The binder covers a stretch of β-strands and flanking loops on a DUF961 domain-containing protein from Eubacteriales. The surface has a hydrophobic patch near the target's N-terminus, a cluster of basic side chains, and loops bearing tyrosine and leucine. Our starting design is a helical minibinder of 88 residues. All structures and binding effects here are computed, not measured.

Target: MNILDVTIDAIASVGKNLLLTDVRPYYAYEGNKKLDKVVGYRYDVVMPEKKFEKLSVKIEGQQKIELSDSIDYLPVEFDGLKLRLYNLSGGYNVSATANNVRVVKRE

Starting binder: GPSAAELAAMIDLAIAAASKMLAIFEGDPESREQLIDLMDMLEYLAEKGASDDEILEVEEREVRIVRGNPAAYEHMLRVYEKQAALRQ

Backbone model:
């Protein structure tokens, strides 16, 4: 198994105008056991410029945005968005991480 | 290594594949939650450089869920074929 850490144009791959629909903690693991240790939060976004496909972006540390039950989505931007390609059992998967996420002000 | 165009195609396919897999399970939230957890676990193990045996064990759990849903299983097989073709 390997990780392809190559230069990738994240904006070309995800597009602009990302819509945040869910925020959930993600955890550390020991082997196949989930530990009771929150590493950070995953931000599930919809990508309108990519056929409204979904992507989960992980940011370590404290939760940056709280999505209340009454809000279906929020427009967001990520700082330092990075996509990595990794190979598991002959198939490729994407790892998406970022340094920060912010709600975008509407105009 | 692969060209910029090949990398972009591989990324687009991988994102689309994962997005569709989770969409197939929208009517089965318990299985969808388990898949998300297993995908997170696999990403963590890959980042930590876990052994092939550890990764395979978790992948087998993911495949069991996918095989229980014929549309998901067909999708998985189709994605595998497309990814293999991109490597040609």
């Amino acid at each position: 198994m390997n990780i392809l850490d190559v230069t990738i144009d994240a904006i070309a791959s995800v597009g602009k105008n990302l819509l945040l629909t869910d925020v959930r903690p993600y955890y550390a693991y020991e082997g196949n056991k989930k530990l009771d240790k929150v590493v950070g939060y995953r931000y599930d976004v919809v990508m309108p410029e990519k056929k409204f496909e979904k992507l989960s972006v992980k940011i370590e540390g404290q939760q940056k945005i709280e999505l209340s039950d009454s809000i279906d989505y929020l427009p967001v931007e990520f700082d330092g968005l990075k996509l990595r390609l990794y190979n598991l059992s002959g198939g490729y998967n994407v790892s998406a991480t970022a340094n920060n996420v912010r709600v975008v002000k509407r105009e | 290594g692969p060209s910029a165009a090949e990398l972009a195609a591989m990324i687009d396919l991988a994102i689309a594949a994962a997005s569709k897999m989770l969409a197939i399970f929208e009517g089965d939230p318990e299985s969808r939650e388990q898949l998300i957890d297993l995908m997170d676990m696999l990403e963590y193990l890959a980042e930590k450089g876990a052994s092939d045996d550890e990764i395979l064990e978790v992948e087998e759990r993911e495949v069991r869920i996918v095989r229980g849903n014929p549309a998901a299983y067909e999708h998985m097989l189709r994605v595998y074929e497309k990814q293999a073709a991109l490597r040609q």

Helix 1 lies on the hydrophobic patch, including target V6, I8, L85 and V94. Helix 2 presents acidic residues to target R24, R42 and K58. Helix 3 reaches the loops at target N32 and L88, and helix 4 meets target Y92. Each mutant is built on and compared with the reference, the best design so far. Swaps are always in the binder.

## Mutant 1: L42Y and E47Q

On helix 2, L42 rests against target L88 and E47 forms a salt bridge with target R84. The pair of swaps is predicted to be harmful. Tyrosine still meets that leucine, but glutamine only grazes target S95. Either the lost bridge or the bulkier ring could be responsible.

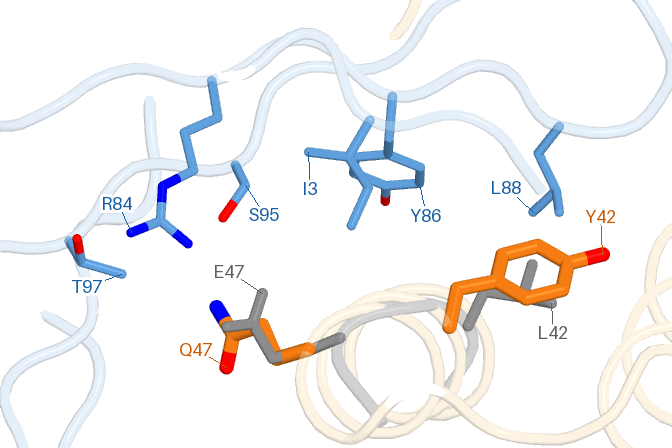
L42Y and E47Q near target R84, L88 and S95, with old side chains gray, new ones orange and target residues blue. In every panel, a dashed line is a polar contact in that particular model; the discussion ignores those that don't recur across predictions.

## Mutant 2: R32P and L42G

R32 sits near the like charge of target K54, while L42 leans on target L88. Predicted affinity decreases sharply. Proline makes no lasting contact, and glycine hardly reaches the target. Both residues also tend to destabilize helices, which may compound the lost hydrophobic contact.

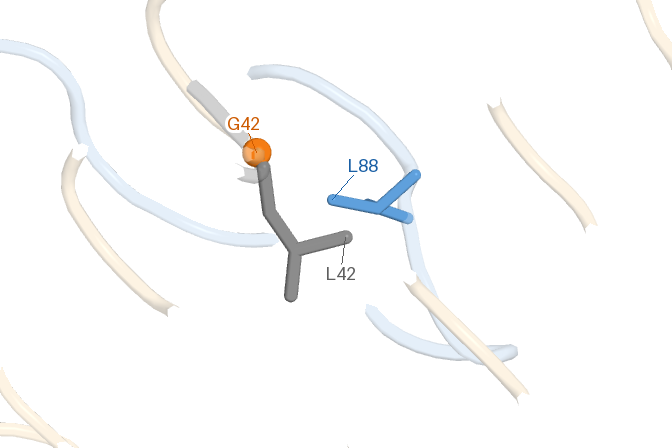
L42G beside target L88.

## Mutant 3: D40Y and M41R

In helix 2, D40 pairs with target R42 and K58, and M41 lies against target Y29 and N32. The modelled interaction gets weaker. Tyrosine rests on target R42 without the salt bridges, while arginine keeps target Y29 and hydrogen-bonds to the target's N32 backbone. The ring may be too large here, though the swaps cannot be separated.

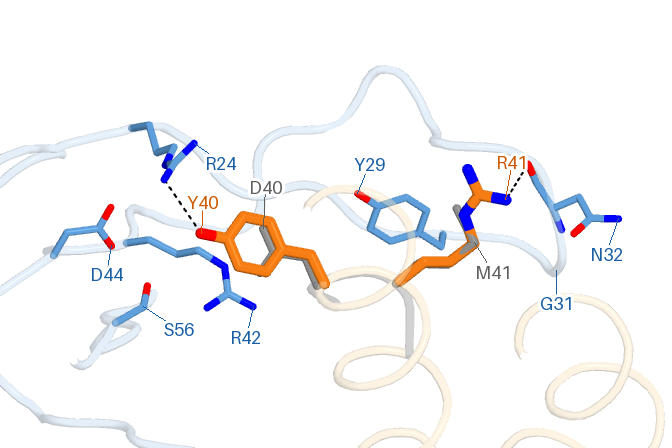
D40Y and M41R among target Y29, N32 and R42.

## Mutant 4: E43L and R87Y

E43 on helix 2 bridges to target K58, hydrogen-bonds to target S95 and touches target Y86. R87 on helix 4 lies against target Y92. The predicted effect is strongly negative. Tyrosine retains the helix 4 contact, and leucine still touches target Y86 and S95. Leucine cannot make glutamate's polar bonds, which plausibly contributes.

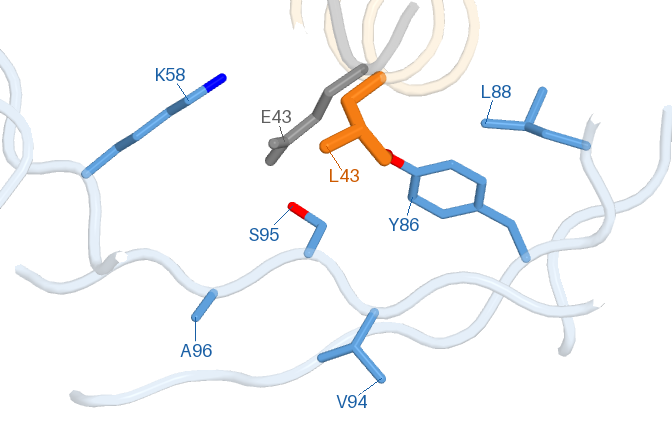
E43L facing target K58, Y86 and S95.

## Mutant 5: E59L and Y80F

E59 on helix 3 touches target L88 and hydrogen-bonds to target S89, while Y80 on helix 4 skims target G90. This mutant is much less likely to bind, by the model. Its placement on the target is too uncertain to read contacts from, so the cause stays open.

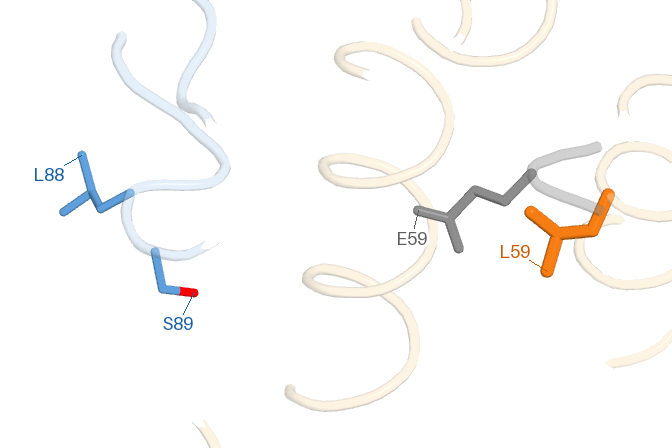
E59L with target L88 and S89.

## Mutant 6: E43D and Q83Y

E43 spans target K58, Y86 and S95, and Q83 on helix 4 contacts target G91 and Y92, bonding to the latter's backbone. Predicted affinity decreases. Tyrosine preserves glutamine's contacts. Aspartate keeps the salt bridge but loses target Y86 and the hydrogen bond to target S95, suggesting that charge cannot make up for reach.

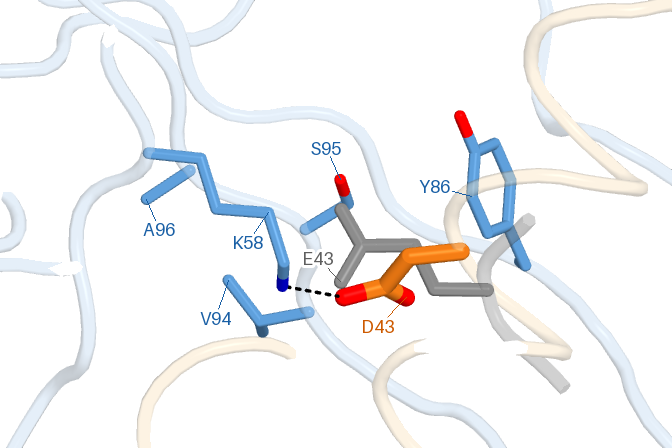
E43D near target K58, Y86 and S95.

## Mutant 7: E43K and Y80L

Here the E43 charge facing target K58 is reversed, and Y80, marginally touching target G90, becomes leucine. The modelled interaction gets far weaker. Lysine trades the old contacts for a hydrogen bond to the target's V94 backbone, and leucine has no stable partner. Repulsion from target K58 is a likely factor.

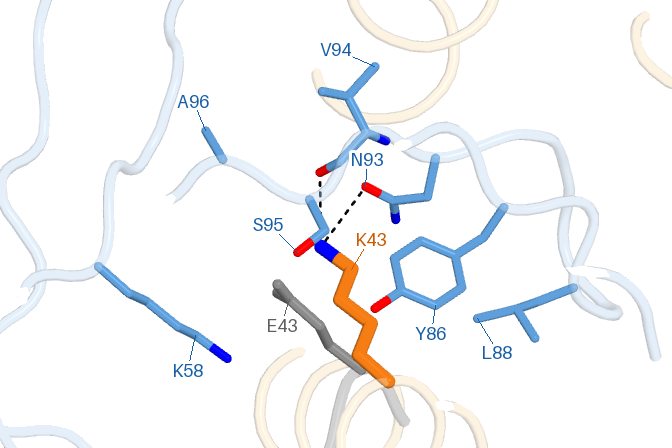
E43K with target K58, V94 and S95.

## Mutant 8: L7A and V58A

L7 on helix 1 contacts target V6, and V58 on helix 3 contacts target N32. The predicted effect is positive, and both swaps enter the reference. A7 touches target I3 as well as V6, while A58 nearly loses its partner. Binder I11 gains target L83 and L85, so removing the branched leucine may let helix 1 settle onto the hydrophobic patch.

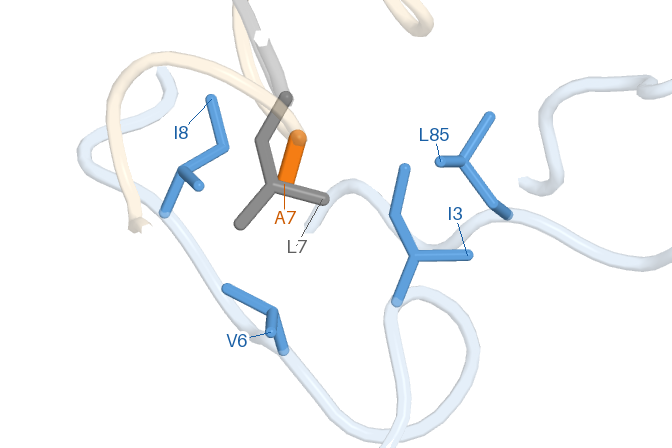
L7A among target I3, V6, I8 and L85.

## Mutant 9: A4G and A7E

Early in helix 1, A4 grazes target V6 and I8, and A7 meets target I3 and V6. These swaps are predicted to be harmless but bring no gain, so the reference stays. Glycine loses contact, and glutamate keeps only target V6. Position 7 apparently need not be tiny, perhaps because a flexible chain can turn its charge toward solvent.

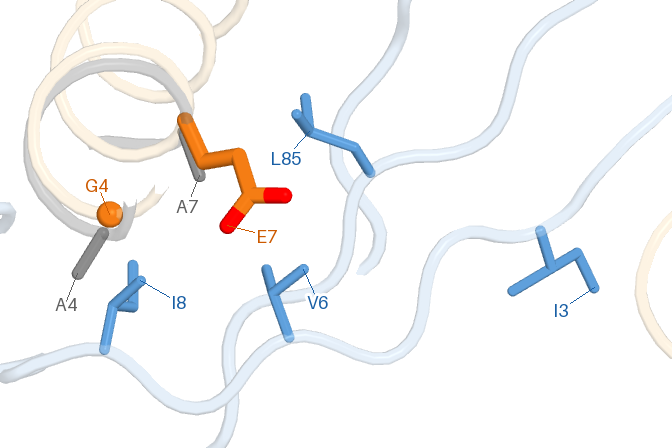
A7E and A4G near target I3, V6 and I8.

## Mutant 10: L45D and E57K

L45 on helix 2 covers target G31, and E57 on helix 3 hydrogen-bonds to target N32. Predicted affinity is essentially unchanged, and neither swap is kept. Aspartate maintains the glycine contact, while lysine loses the hydrogen bond. This edge of the interface seems permissive.

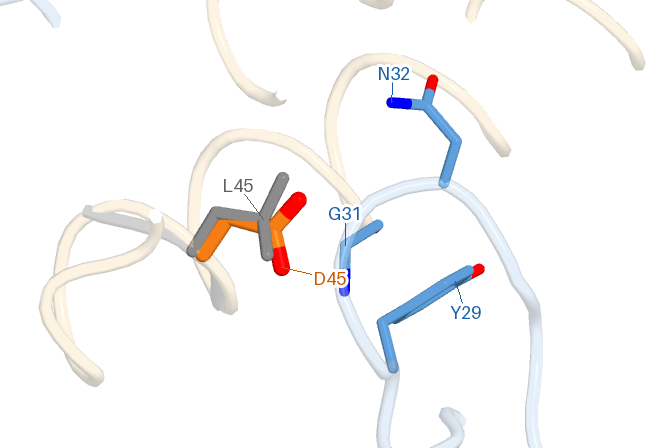
L45D beside target Y29, G31 and N32.

## Mutant 11: S19Q and R61L

S19 on helix 1 touches target E53 and bonds to the target's K54 backbone, while R61 on helix 3 brushes target N32. The model makes this mutant less likely to bind. Glutamine keeps the backbone bond but shifts its contact onto target K54, and leucine has no regular partner. Binder E59 also loses its bond to target S89, hinting at a wider adjustment.

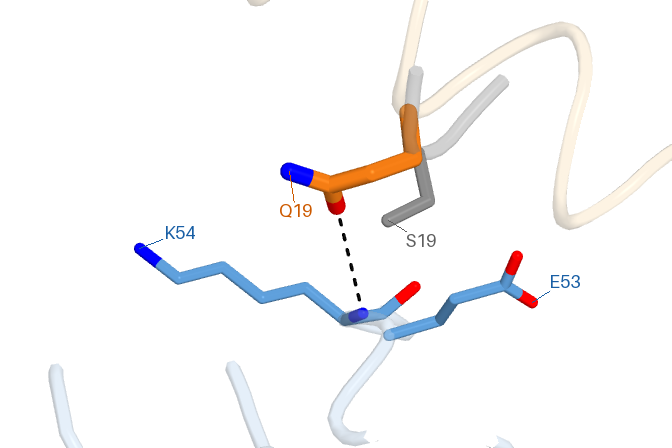
S19Q against target E53 and K54.

## Mutant 12: A17G and A58V

A17 on helix 1 has no consistent target contact, and A58 only just reaches target N32. The predicted effect is neutral, leaving the reference as it is. Glycine stays out of contact, and valine restores the original fit against that asparagine. This points to L7A as the source of mutant 8's gain, although A17G clouds the comparison.

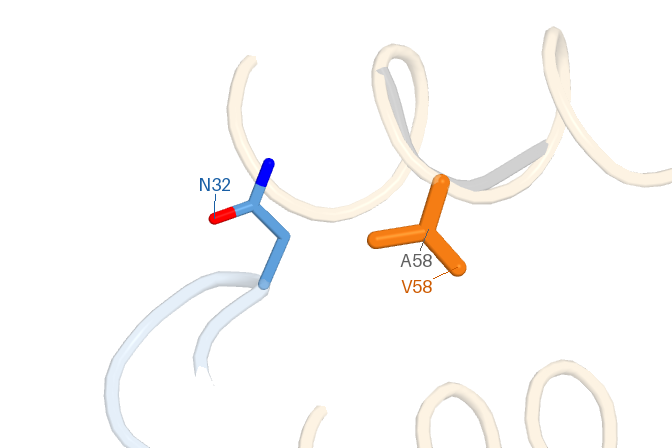
A58V next to target N32.

## Mutant 13: A8Q and S51P

A8 on helix 1 lightly touches target I8, and S51 sits in a loop off the interface. Predicted affinity increases, and this becomes the reference. Glutamine lies along target I8 and D9, hydrogen-bonding to the D9 backbone and to target S13. Those bonds are the visible explanation, but proline, still out of contact, could help by stiffening its loop.

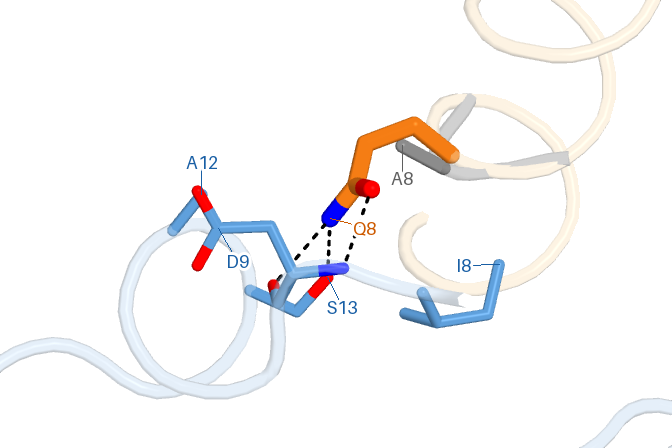
A8Q with target I8, D9 and S13.

## Mutant 14: S3R and A16L

On helix 1, S3 skims target M1 and V6, and A16 skims target E53. The modelled interaction holds steady, and the swaps are not carried forward. Arginine now lies against target M1 and I3, and leucine against target E53. The contacts do not explain why this added coverage earns nothing.

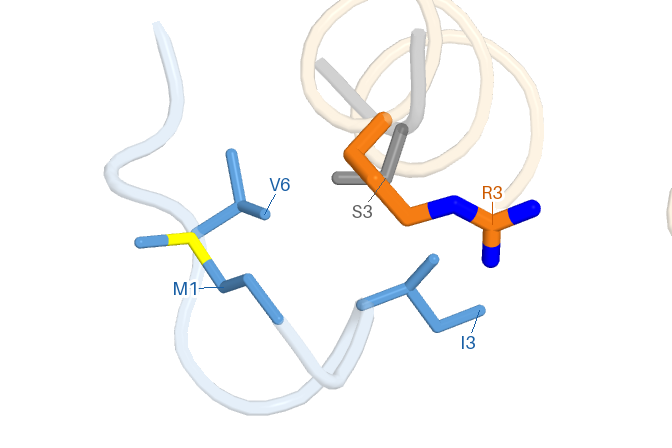
S3R near target M1, I3 and V6.

## Mutant 15: Y44R and Q83R

Y44 on helix 2 rests on target A28 and Y29, and Q83 bonds to the target's Y92 backbone. Together the swaps are predicted to be very harmful. R44 keeps only target Y29, and R83 moves to target G91 without the backbone bond. Either loss could matter, as could extra positive charge near a basic surface.

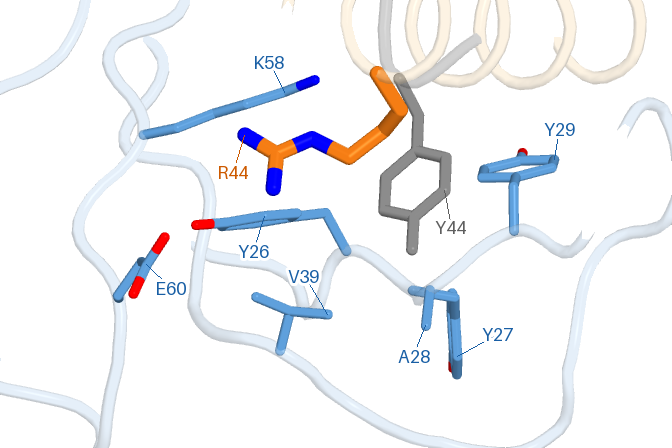
Y44R among target A28, Y29 and K58.

## Mutant 16: D40E and A58R

D40 bridges to target R42 and K58, while A58 scarcely touches target N32. Predicted affinity falls steeply. Glutamate pairs with target R24 and R42, leaving K58, and arginine presses against target N32. The longer acid may rearrange the charge network, or the arginine may crowd the loop.

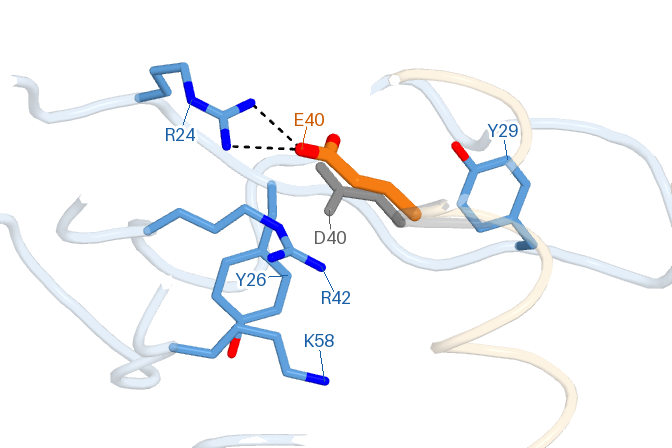
D40E with target R24, R42 and K58.

## Mutant 17: M10Y and R87Y

M10 on helix 1 nestles against target L85 and Y92, while R87 now touches target I3 and hydrogen-bonds to target Y92. By the model, binding becomes far less likely. Y10 adds target I3, but Y87 loses both that residue and the hydrogen bond. Binder Q8 also lets go of target D9, suggesting that the rings displace helix 1.

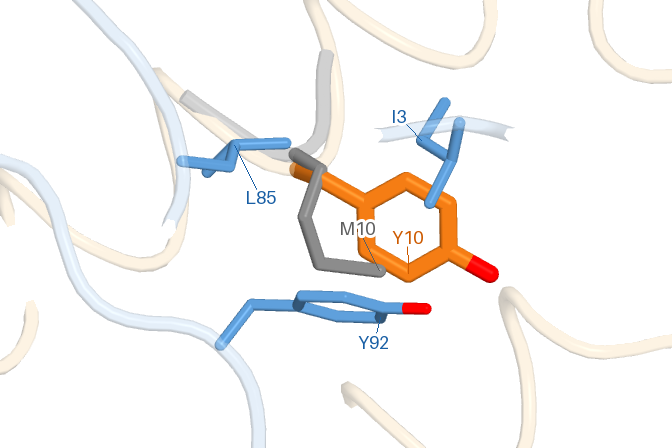
M10Y among target I3, L85 and Y92.

## Mutant 18: D40N and E57I

D40 forms its salt bridges with target R42 and K58, and E57 hydrogen-bonds to target N32. The predicted effect is negligible, so the reference stands. Asparagine touches target R42 and isoleucine touches target N32, without those polar bonds. Size may matter more than charge at position 40, though a new bridge from binder E47 to target K58 could compensate.

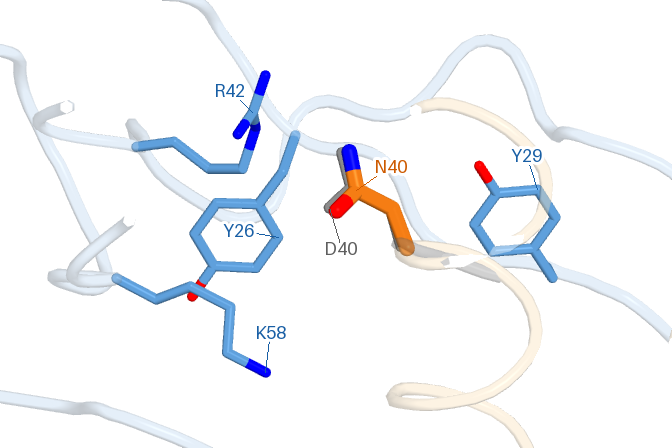
D40N beside target R42 and K58.

## Mutant 19: E43Q and L56R

E43 engages target K58, Y86 and S95, while L56 on helix 3 grazes target S89. The swaps are predicted to be harmless, without improving on the reference. Arginine makes no lasting contact. Glutamine keeps glutamate's partners, replacing the salt bridge with a hydrogen bond, so length and hydrogen bonding appear to count more than charge.

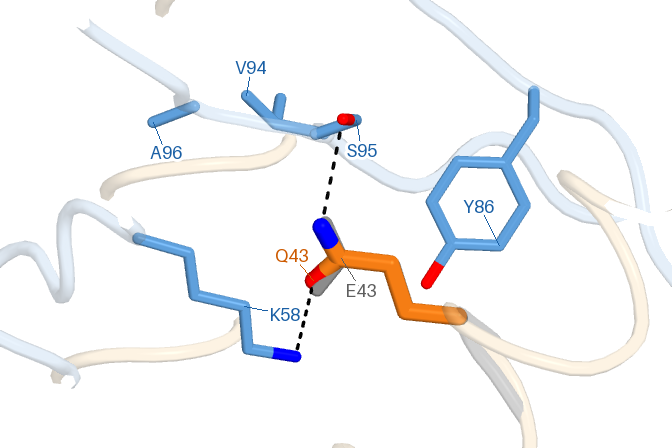
E43Q facing target K58, Y86 and S95.

## The resulting design

The best design is mutant 13, carrying L7A, A8Q, S51P and V58A. It is predicted to bind far better than the start, with a confidently modelled interface.

Final binder: GPSAAEAQAMIDLAIAAASKMLAIFEGDPESREQLIDLMDMLEYLAEKGAPDDEILEAEEREVRIVRGNPAAYEHMLRVYEKQAALRQ

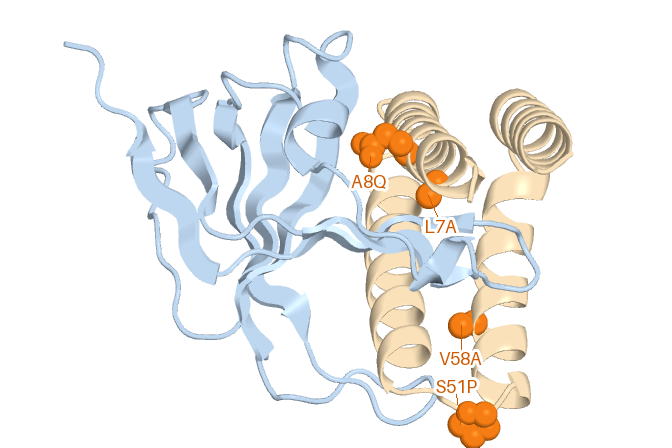
The final complex, with the target pale blue, the binder pale orange and side chains that differ from the start as orange spheres.

## What this target wants

Because the swaps come in pairs, preferences at single positions remain inferences. On helix 1, the predictions favor a close hydrophobic fit, with M10, I11, A14 and I15 over target I8, L55, L85 and V94. Alanine or glutamate looks preferable to leucine at binder position 7, and glutamine at position 8 supplies hydrogen bonds to target D9 and S13.

On helix 2, they favor polar side chains of the proper length: aspartate or asparagine at 40, facing target R42, and glutamate or glutamine at 43, reaching target K58 and S95. They also favor keeping binder L42 against target L88 and Y44 against target A28 and Y29. On the remaining helices, the best model has hydrogen bonds from E59 to target S89 and from Q83 and R87 to target Y92.

Predicted binding suffers in mutants with larger residues at binder position 40, a shorter, nonpolar or positive residue at 43, proline and glycine in helix 2, arginines at 44 and 83, or tyrosines at 10 and 87. Positions 3, 16, 45, 56 and 57 accept the swaps tried, but extra contact alone does not reliably raise predicted affinity.